# Design review: a nanobody against a Neptuniibacter STAS domain

The surface covered by the binder was mostly helical, with a little adjoining loop. It belonged to a STAS domain-containing protein from an unclassified Neptuniibacter, and the sequence used may be just one domain of that protein. All structures and binding outcomes here came from computational prediction, and none was measured in an assay.

Target sequence: MMDANSVLAMPEELSIANVTEWQQKLGNYLNSVDSVVLDGAQLSRVDTAALQLLTAFCLKAQNLQKSVEWKNPSDSLVKTACQLGLEKTLSLKND

Starting nanobody: QVQLQESGGGLVQAGGSLRLSCAASGNTRGIVITGWYRQAPGKEREFVASITSGGSTNYADSVKGRFTISRDNAKNTVYLQMNSLKPEDTAVYYCAVFKLISEDGLSPTFYWGQGTQVTVSS

In silico complex, binder last:
Amino acid sequence: MMDANSVLAMPEELSIANVTEWQQKLGNYLNSVDSVVLDGAQLSRVDTAALQLLTAFCLKAQNLQKSVEWKNPSDSLVKTACQLGLEKTLSLKND
Amino acid sequence: QVQLQESGGGLVQAGGSLRLSCAASGNTRGIVITGWYRQAPGKEREFVASITSGGSTNYADSVKGRFTISRDNAKNTVYLQMNSLKPEDTAVYYCAVFKLISEDGLSPTFYWGQGTQVTVSS
Repeated sequence: MMDANSVLAMPEELSIANVTEWQQKLGNYLNSVDSVVLDGAQLSRVDTAALQLLTAFCLKAQNLQKSVEWKNPSDSLVKTACQLGLEKTLSLKND
Repeated sequence: QVQLQESGGGLVQAGGSLRLSCAASGNTRGIVITGWYRQAPGKEREFVASITSGGSTNYADSVKGRFTISRDNAKNTVYLQMNSLKPEDTAVYYCAVFKLISEDGLSPTFYWGQGTQVTVSS
């Protein structure tokens, strides 16, 4: 049984090459935890497909009333999210 | 498929106002974010403002306090009220939607409009 507070370590690359695999991993994780914590320490390469997946995931978590928090979001992830206006939706902007 | 129709662009003097409209038609189920982006000649497309299906808004720093995004769900239309316009706001303004297209909710797609020109003269 997974710990309700477990942290999901994100890969070095999230892109069209692996989004189908990560769609399943994110879905399973979301169902197993009470609150989401994503560790972005290694996540340095993202493309548009990755941001689409992460956005869908964060919106689904919000709909399930599960909070989303990032540990160690990379500069690359934050920059790309801001360029598309997704930083708040992805929980990458502190208020 | 979603079709987006922008309108409301035009020529305006600095300090003036315009209201852009983005009307969505076709299969609009699953739209979760609608946003405005702009592109000036020779520059990359940049984010302007967005609104989520829950009503949360986000604005680029360059437009905060001057632009307001809003939504009329009955008309499937999102508006961008642009006040205190400056020559640097001159650009083609694009509407875009982020849509979840599968029942699992994790297969999203962006759809883009064709753009409307805004020209602010001094």

Residues are numbered sequentially along each chain, not by an antibody scheme. Every swap was made in the nanobody, and each candidate was built from and compared with the current lead, the best design up to that point.

## CDR2 and the CDR3 loop

T52S, in CDR2, appeared to compromise predicted binding. Serine kept the hydroxyl of threonine and dropped its methyl group. Neither this candidate nor the starting design could be placed reliably on the target, so no contact explained the difference.

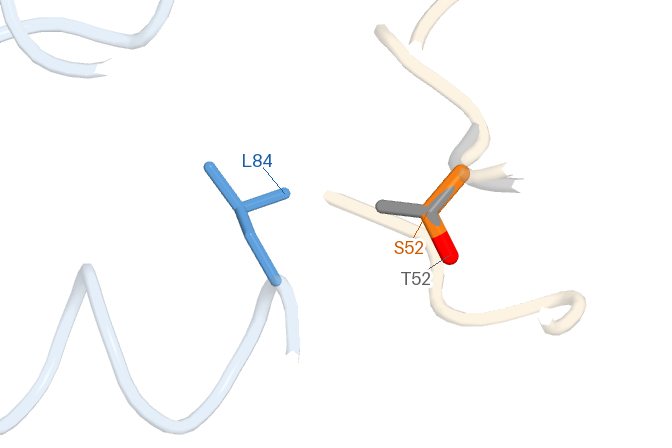
T52S near target L84, with the old binder laid onto the new pose, the old side chain in gray, the new one in orange and target residues in blue. Here and below, any dashes link polar atoms that lie close in one sampled model; the discussion ignores those that don't recur across predictions.

Adding L106S to CDR3 was expected to weaken binding. A hydrophobic side chain became small and polar, but the pose remained too uncertain to say what was lost.

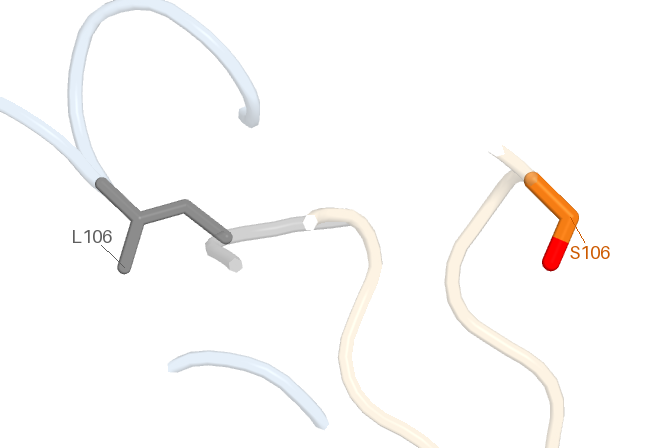
L106S, with the old binder laid onto the new pose and no target residue close enough to draw.

With P108I, also in CDR3, predicted binding improved greatly. The binder now had a credible pose, with I108 resting against target A56. Isoleucine probably helped by offering a hydrophobic surface to the small alanine, and removing proline may also have freed the backbone. This candidate became the current lead.

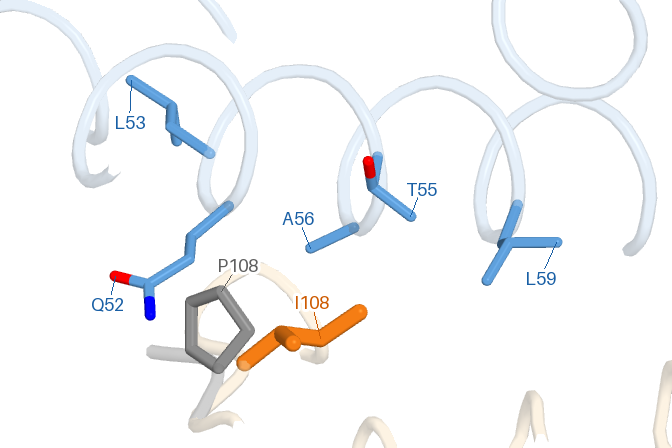
P108I among target Q52, L53, T55, A56 and L59.

S50L in CDR2, together with D104M and L106R in CDR3, appeared to compromise predicted binding severely. In the lead, S50 had grazed target G85, D104 had hydrogen-bonded to target Q23 and through its backbone to K60, and L106 had lain against target Q23, F57 and K60. The candidate had no dependable pose. Arginine could have been repelled by that lysine, but no single swap could be blamed.

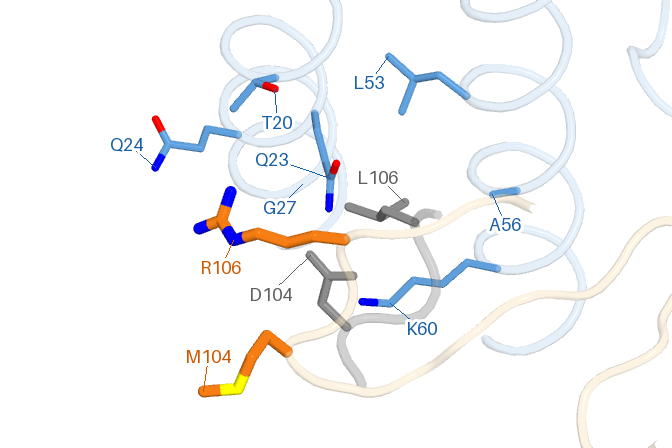
L106R and D104M, laid onto the earlier design's pose, with target T20, Q23, Q24, G27, L53, A56 and K60.

Adding S107D to CDR3 was predicted to make binding weaker. Aspartate hydrogen-bonded to target Q23 just as serine had. Binder L106 gained contact with target L26, L53 and A56, while binder F110 left target T48. These mixed changes did not clearly explain the decline, though a charge may be costly to accommodate here.

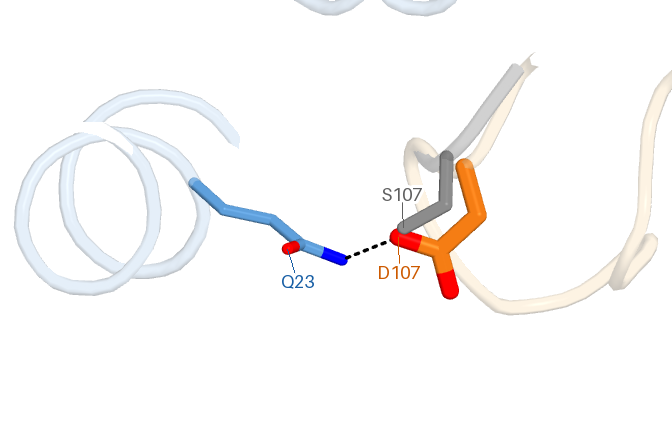
S107D beside target Q23.

## The surfaces around target T89 and A56

With T52K, modelled binding improved over the lead. Binder T52 had made no lasting contact, whereas lysine lay against target T89 and hydrogen-bonded to it. Reach was the likely advantage, since lysine is much longer than either threonine or serine. The current lead now carried P108I and T52K.

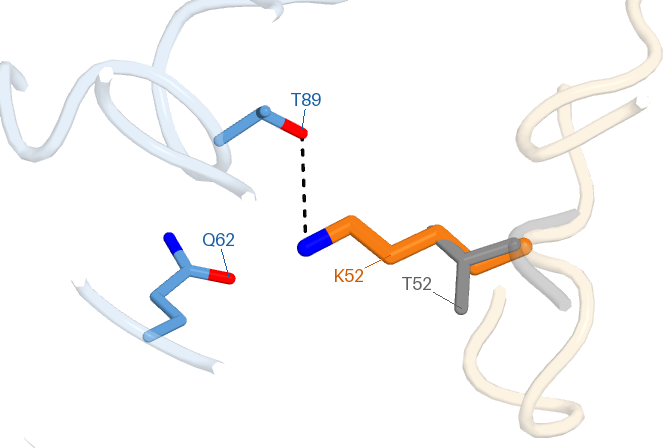
T52K with target Q62 and T89.

I33L in CDR1, combined with L100Y and I108L in CDR3, appeared to compromise predicted binding. Position 33 lost its light touch on target L86 and T89, Y100 pressed more firmly on target A56, and L108 kept isoleucine's contacts with target T55 and A56. Binder F110 gained packing against target L51 and a backbone hydrogen bond to Q52. However, binder K52 stopped packing against target T89, and binder N58 lost its hydrogen bonds to target E87 and the G85 backbone. Gains along CDR3 may not have offset the losses at CDR2.

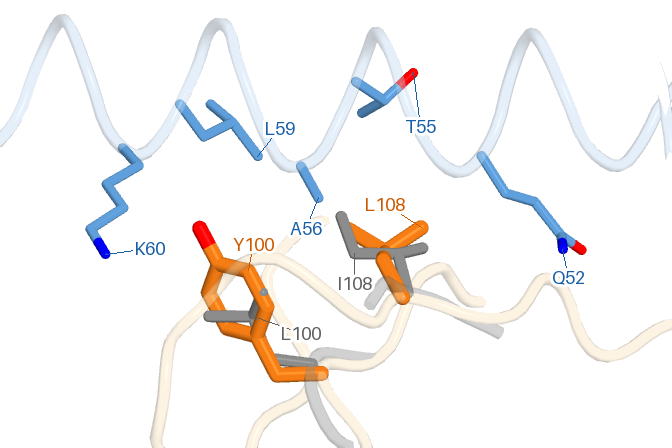
I108L and L100Y with target Q52, T55, A56, L59 and K60.

Adding D104L was expected to weaken binding. Aspartate's hydrogen bond to target Q23 and its backbone bond to target K60 gave way to a faint contact with K60. Leucine has no polar side-chain group, and probably suited these polar neighbours poorly.

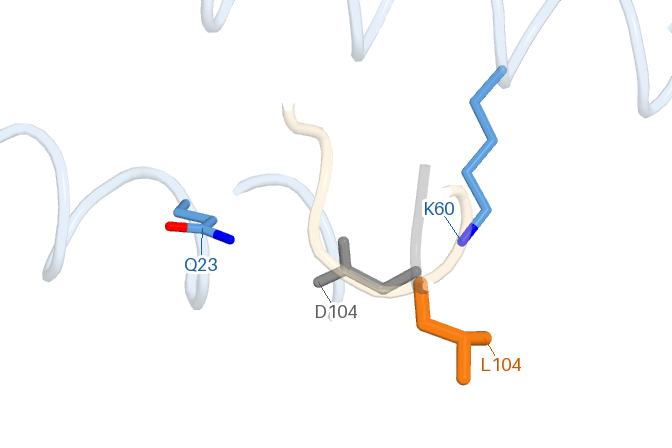
D104L between target Q23 and K60.

With I108V, predicted binding deteriorated sharply. Valine still met target A56 and formed a backbone hydrogen bond to target Q52, but it no longer packed against target T55. Binder D104 also lost its bond to target Q23. Valine is only one carbon smaller than isoleucine, which suggested that this site needed to be filled closely.

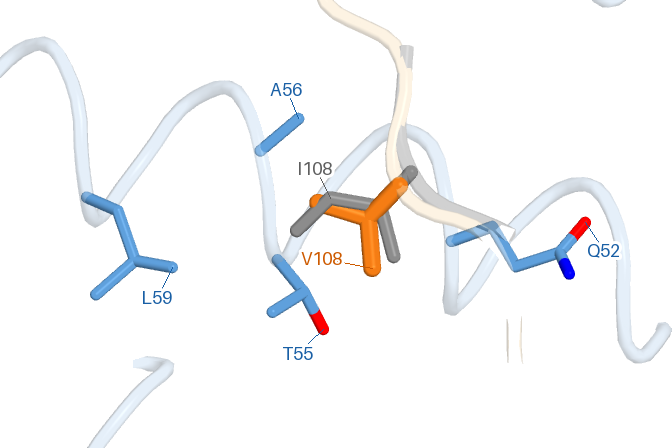
I108V among target Q52, T55, A56 and L59.

I33F appeared to reduce predicted binding. The ring settled against target L86, which isoleucine had only brushed, and binder I108 and F110 gained backbone hydrogen bonds to target Q52. Meanwhile, binder K52 lost its packing with target T89, N58 its bond to target E87, and I108 its contact with target T55. As in the candidate containing I33L, a different shape here may have unsettled CDR2.

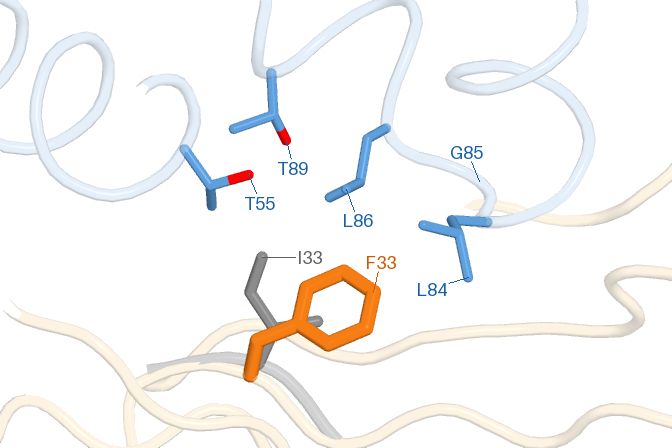
I33F with target T55, L84, G85, L86 and T89.

## The patch at target Q23

Adding S107A was expected to make little difference to binding. Serine's hydrogen bond to target Q23 was replaced by slight contacts with Q23 and A56, so that bond seemed dispensable. The lead kept its serine.

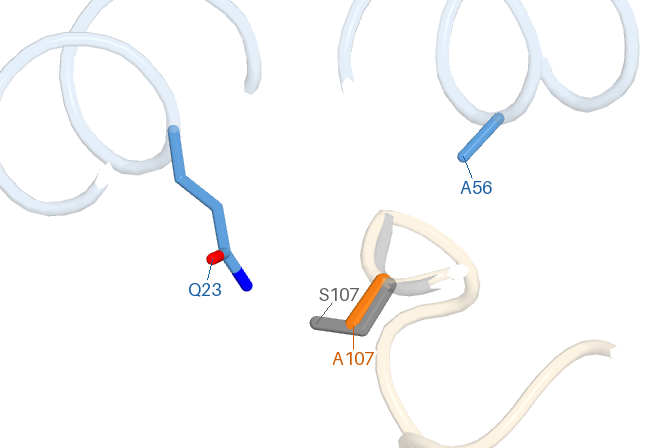
S107A near target Q23 and A56.

With S107Y, modelled binding deteriorated relative to the lead. Tyrosine only skimmed target A56, and both position 107 and binder D104 lost their hydrogen bonds to target Q23. Since alanine had been tolerated, bulk was a likelier cause than the missing serine bond.

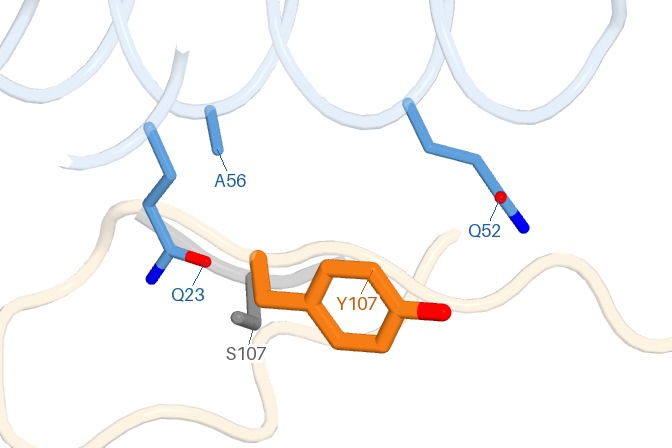
S107Y with target Q23, Q52 and A56.

## Target K88 and the contacts along CDR3

N58D in CDR2, together with I101V and T109E in CDR3, appeared to boost predicted binding. Binder N58 had hydrogen-bonded to target E87 and the G85 backbone, whereas D58 lay against target K88 and formed a salt bridge with it. Position 101 had no steady contact before or after, and position 109 still just grazed target Q52. Binder G105 gained a backbone hydrogen bond to target Q23 and L106 reached target L26 and L53, while D104 lost its hydrogen bonds to target Q23 and K60. The new charge pair was a plausible contributor, but no swap was tested alone. All three were carried into the current lead.

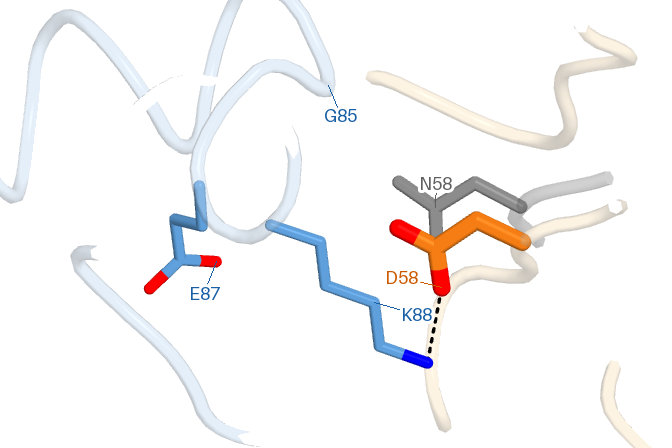
N58D with target G85, E87 and K88.

Adding D58G, L106I and S107Y was predicted to make binding far weaker. Glycine gave up the salt bridge and packing with target K88. Binder L106 had touched target Q23, L26, L53, A56, F57 and K60, but isoleucine retained only Q23, and binder G105 lost its backbone bond to that residue. Position 107 remained marginally in touch with target A56. Separate parts of the interface suffered together, so the cost could not be divided among the swaps.

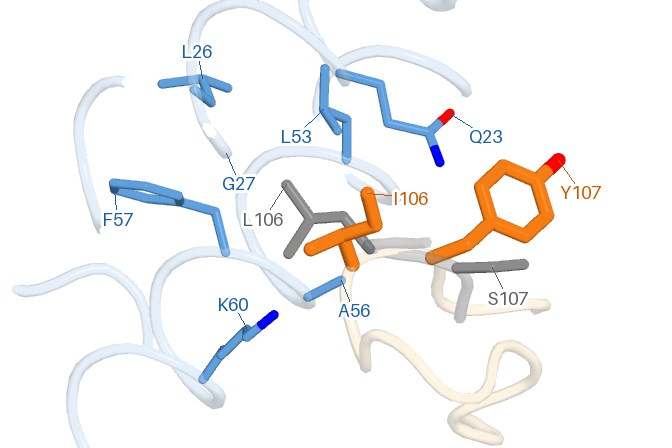
L106I and S107Y with target Q23, L26, G27, L53, A56, F57 and K60.

With F110Y, in CDR3, predicted binding deteriorated greatly. Both rings sat against target T48 and Q52, so the contacts did not explain the drop. One possibility was that the added hydroxyl lacked room or a hydrogen-bonding partner.

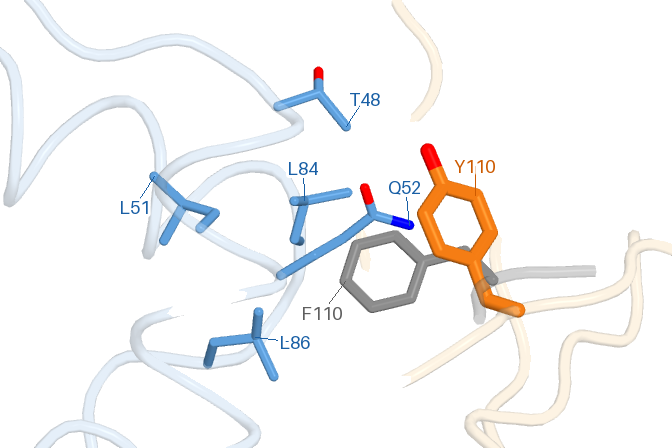
F110Y among target T48, L51, Q52, L84 and L86.

E103Y, also in CDR3, appeared neutral for predicted binding. Glutamate had lain against target K60 and hydrogen-bonded to N63. Tyrosine lost that bond but spread over target L59, K60 and N63, and binder L100 gained packing with target A56. Added surface contact may have balanced the lost polar interaction. The lead kept E103.

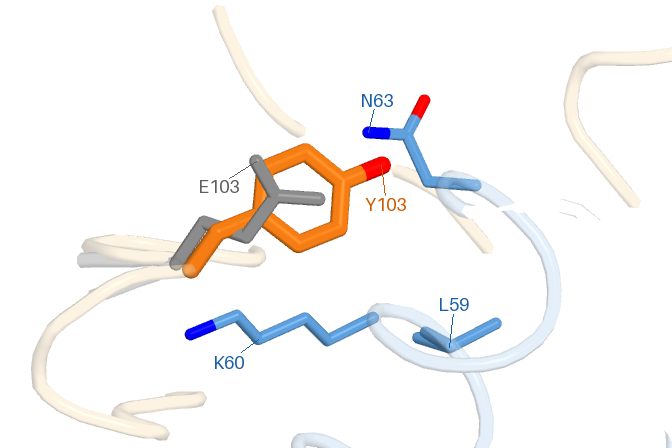
E103Y with target L59, K60 and N63.

Adding V32T and I33F in CDR1, with L106V in CDR3, was expected to make binding far weaker. In the lead, V32 had rested on target L59, I33 had brushed target L86 and T89, and L106 had filled the patch around target L53 and F57. The candidate could no longer be positioned with confidence. A more polar residue at 32, a bulkier one at 33 and a shorter one at 106 could each have contributed.

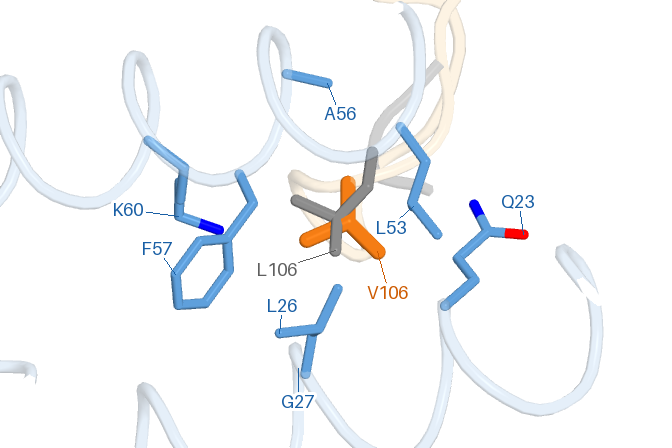
L106V with target Q23, L26, G27, L53, A56, F57 and K60.

## The assembled interface

The best design carried T52K, N58D, I101V, P108I and T109E. Its predicted binding was far better than that of the start, and its modelled interface was confident.

Final nanobody: QVQLQESGGGLVQAGGSLRLSCAASGNTRGIVITGWYRQAPGKEREFVASIKSGGSTDYADSVKGRFTISRDNAKNTVYLQMNSLKPEDTAVYYCAVFKLVSEDGLSIEFYWGQGTQVTVSS

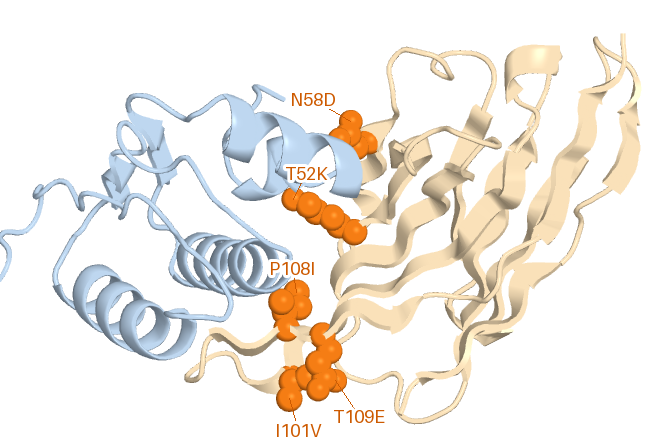
The final complex, with the target in pale blue, the binder in pale orange and the side chains that differ from the start as orange spheres.

## What this target wants from a binder

The predictions favored closely fitted hydrophobic side chains in CDR3: leucine at 106 for the patch around target L26, L53 and F57, isoleucine at 108 against target Q52, T55 and A56, and phenylalanine at 110 against target T48 and Q52. Binder V32 covered target L59, and F98 covered target L86. Framework residues Y37, F47 and W112 gathered around target L84, with E44 hydrogen-bonded to target Q83, although none of these framework positions was varied.

Around this core, the predictions favored acidic side chains facing target lysines, with D58 at K88 and D104 at K60 both forming salt bridges in the final model. Lysine was preferred at binder position 52, though its contact with target T89 did not persist in that model. Position 107 suited a small, uncharged residue, and 103 accepted glutamate or tyrosine. Binder K64 sat near the like-charged target K93, a possible liability that went untested.

The predictions argued against proline or valine at 108, tyrosine at 110, leucine at 104, phenylalanine at 33, and aspartate or tyrosine at 107. Every candidate that replaced L106 also fared worse, though mostly alongside other swaps.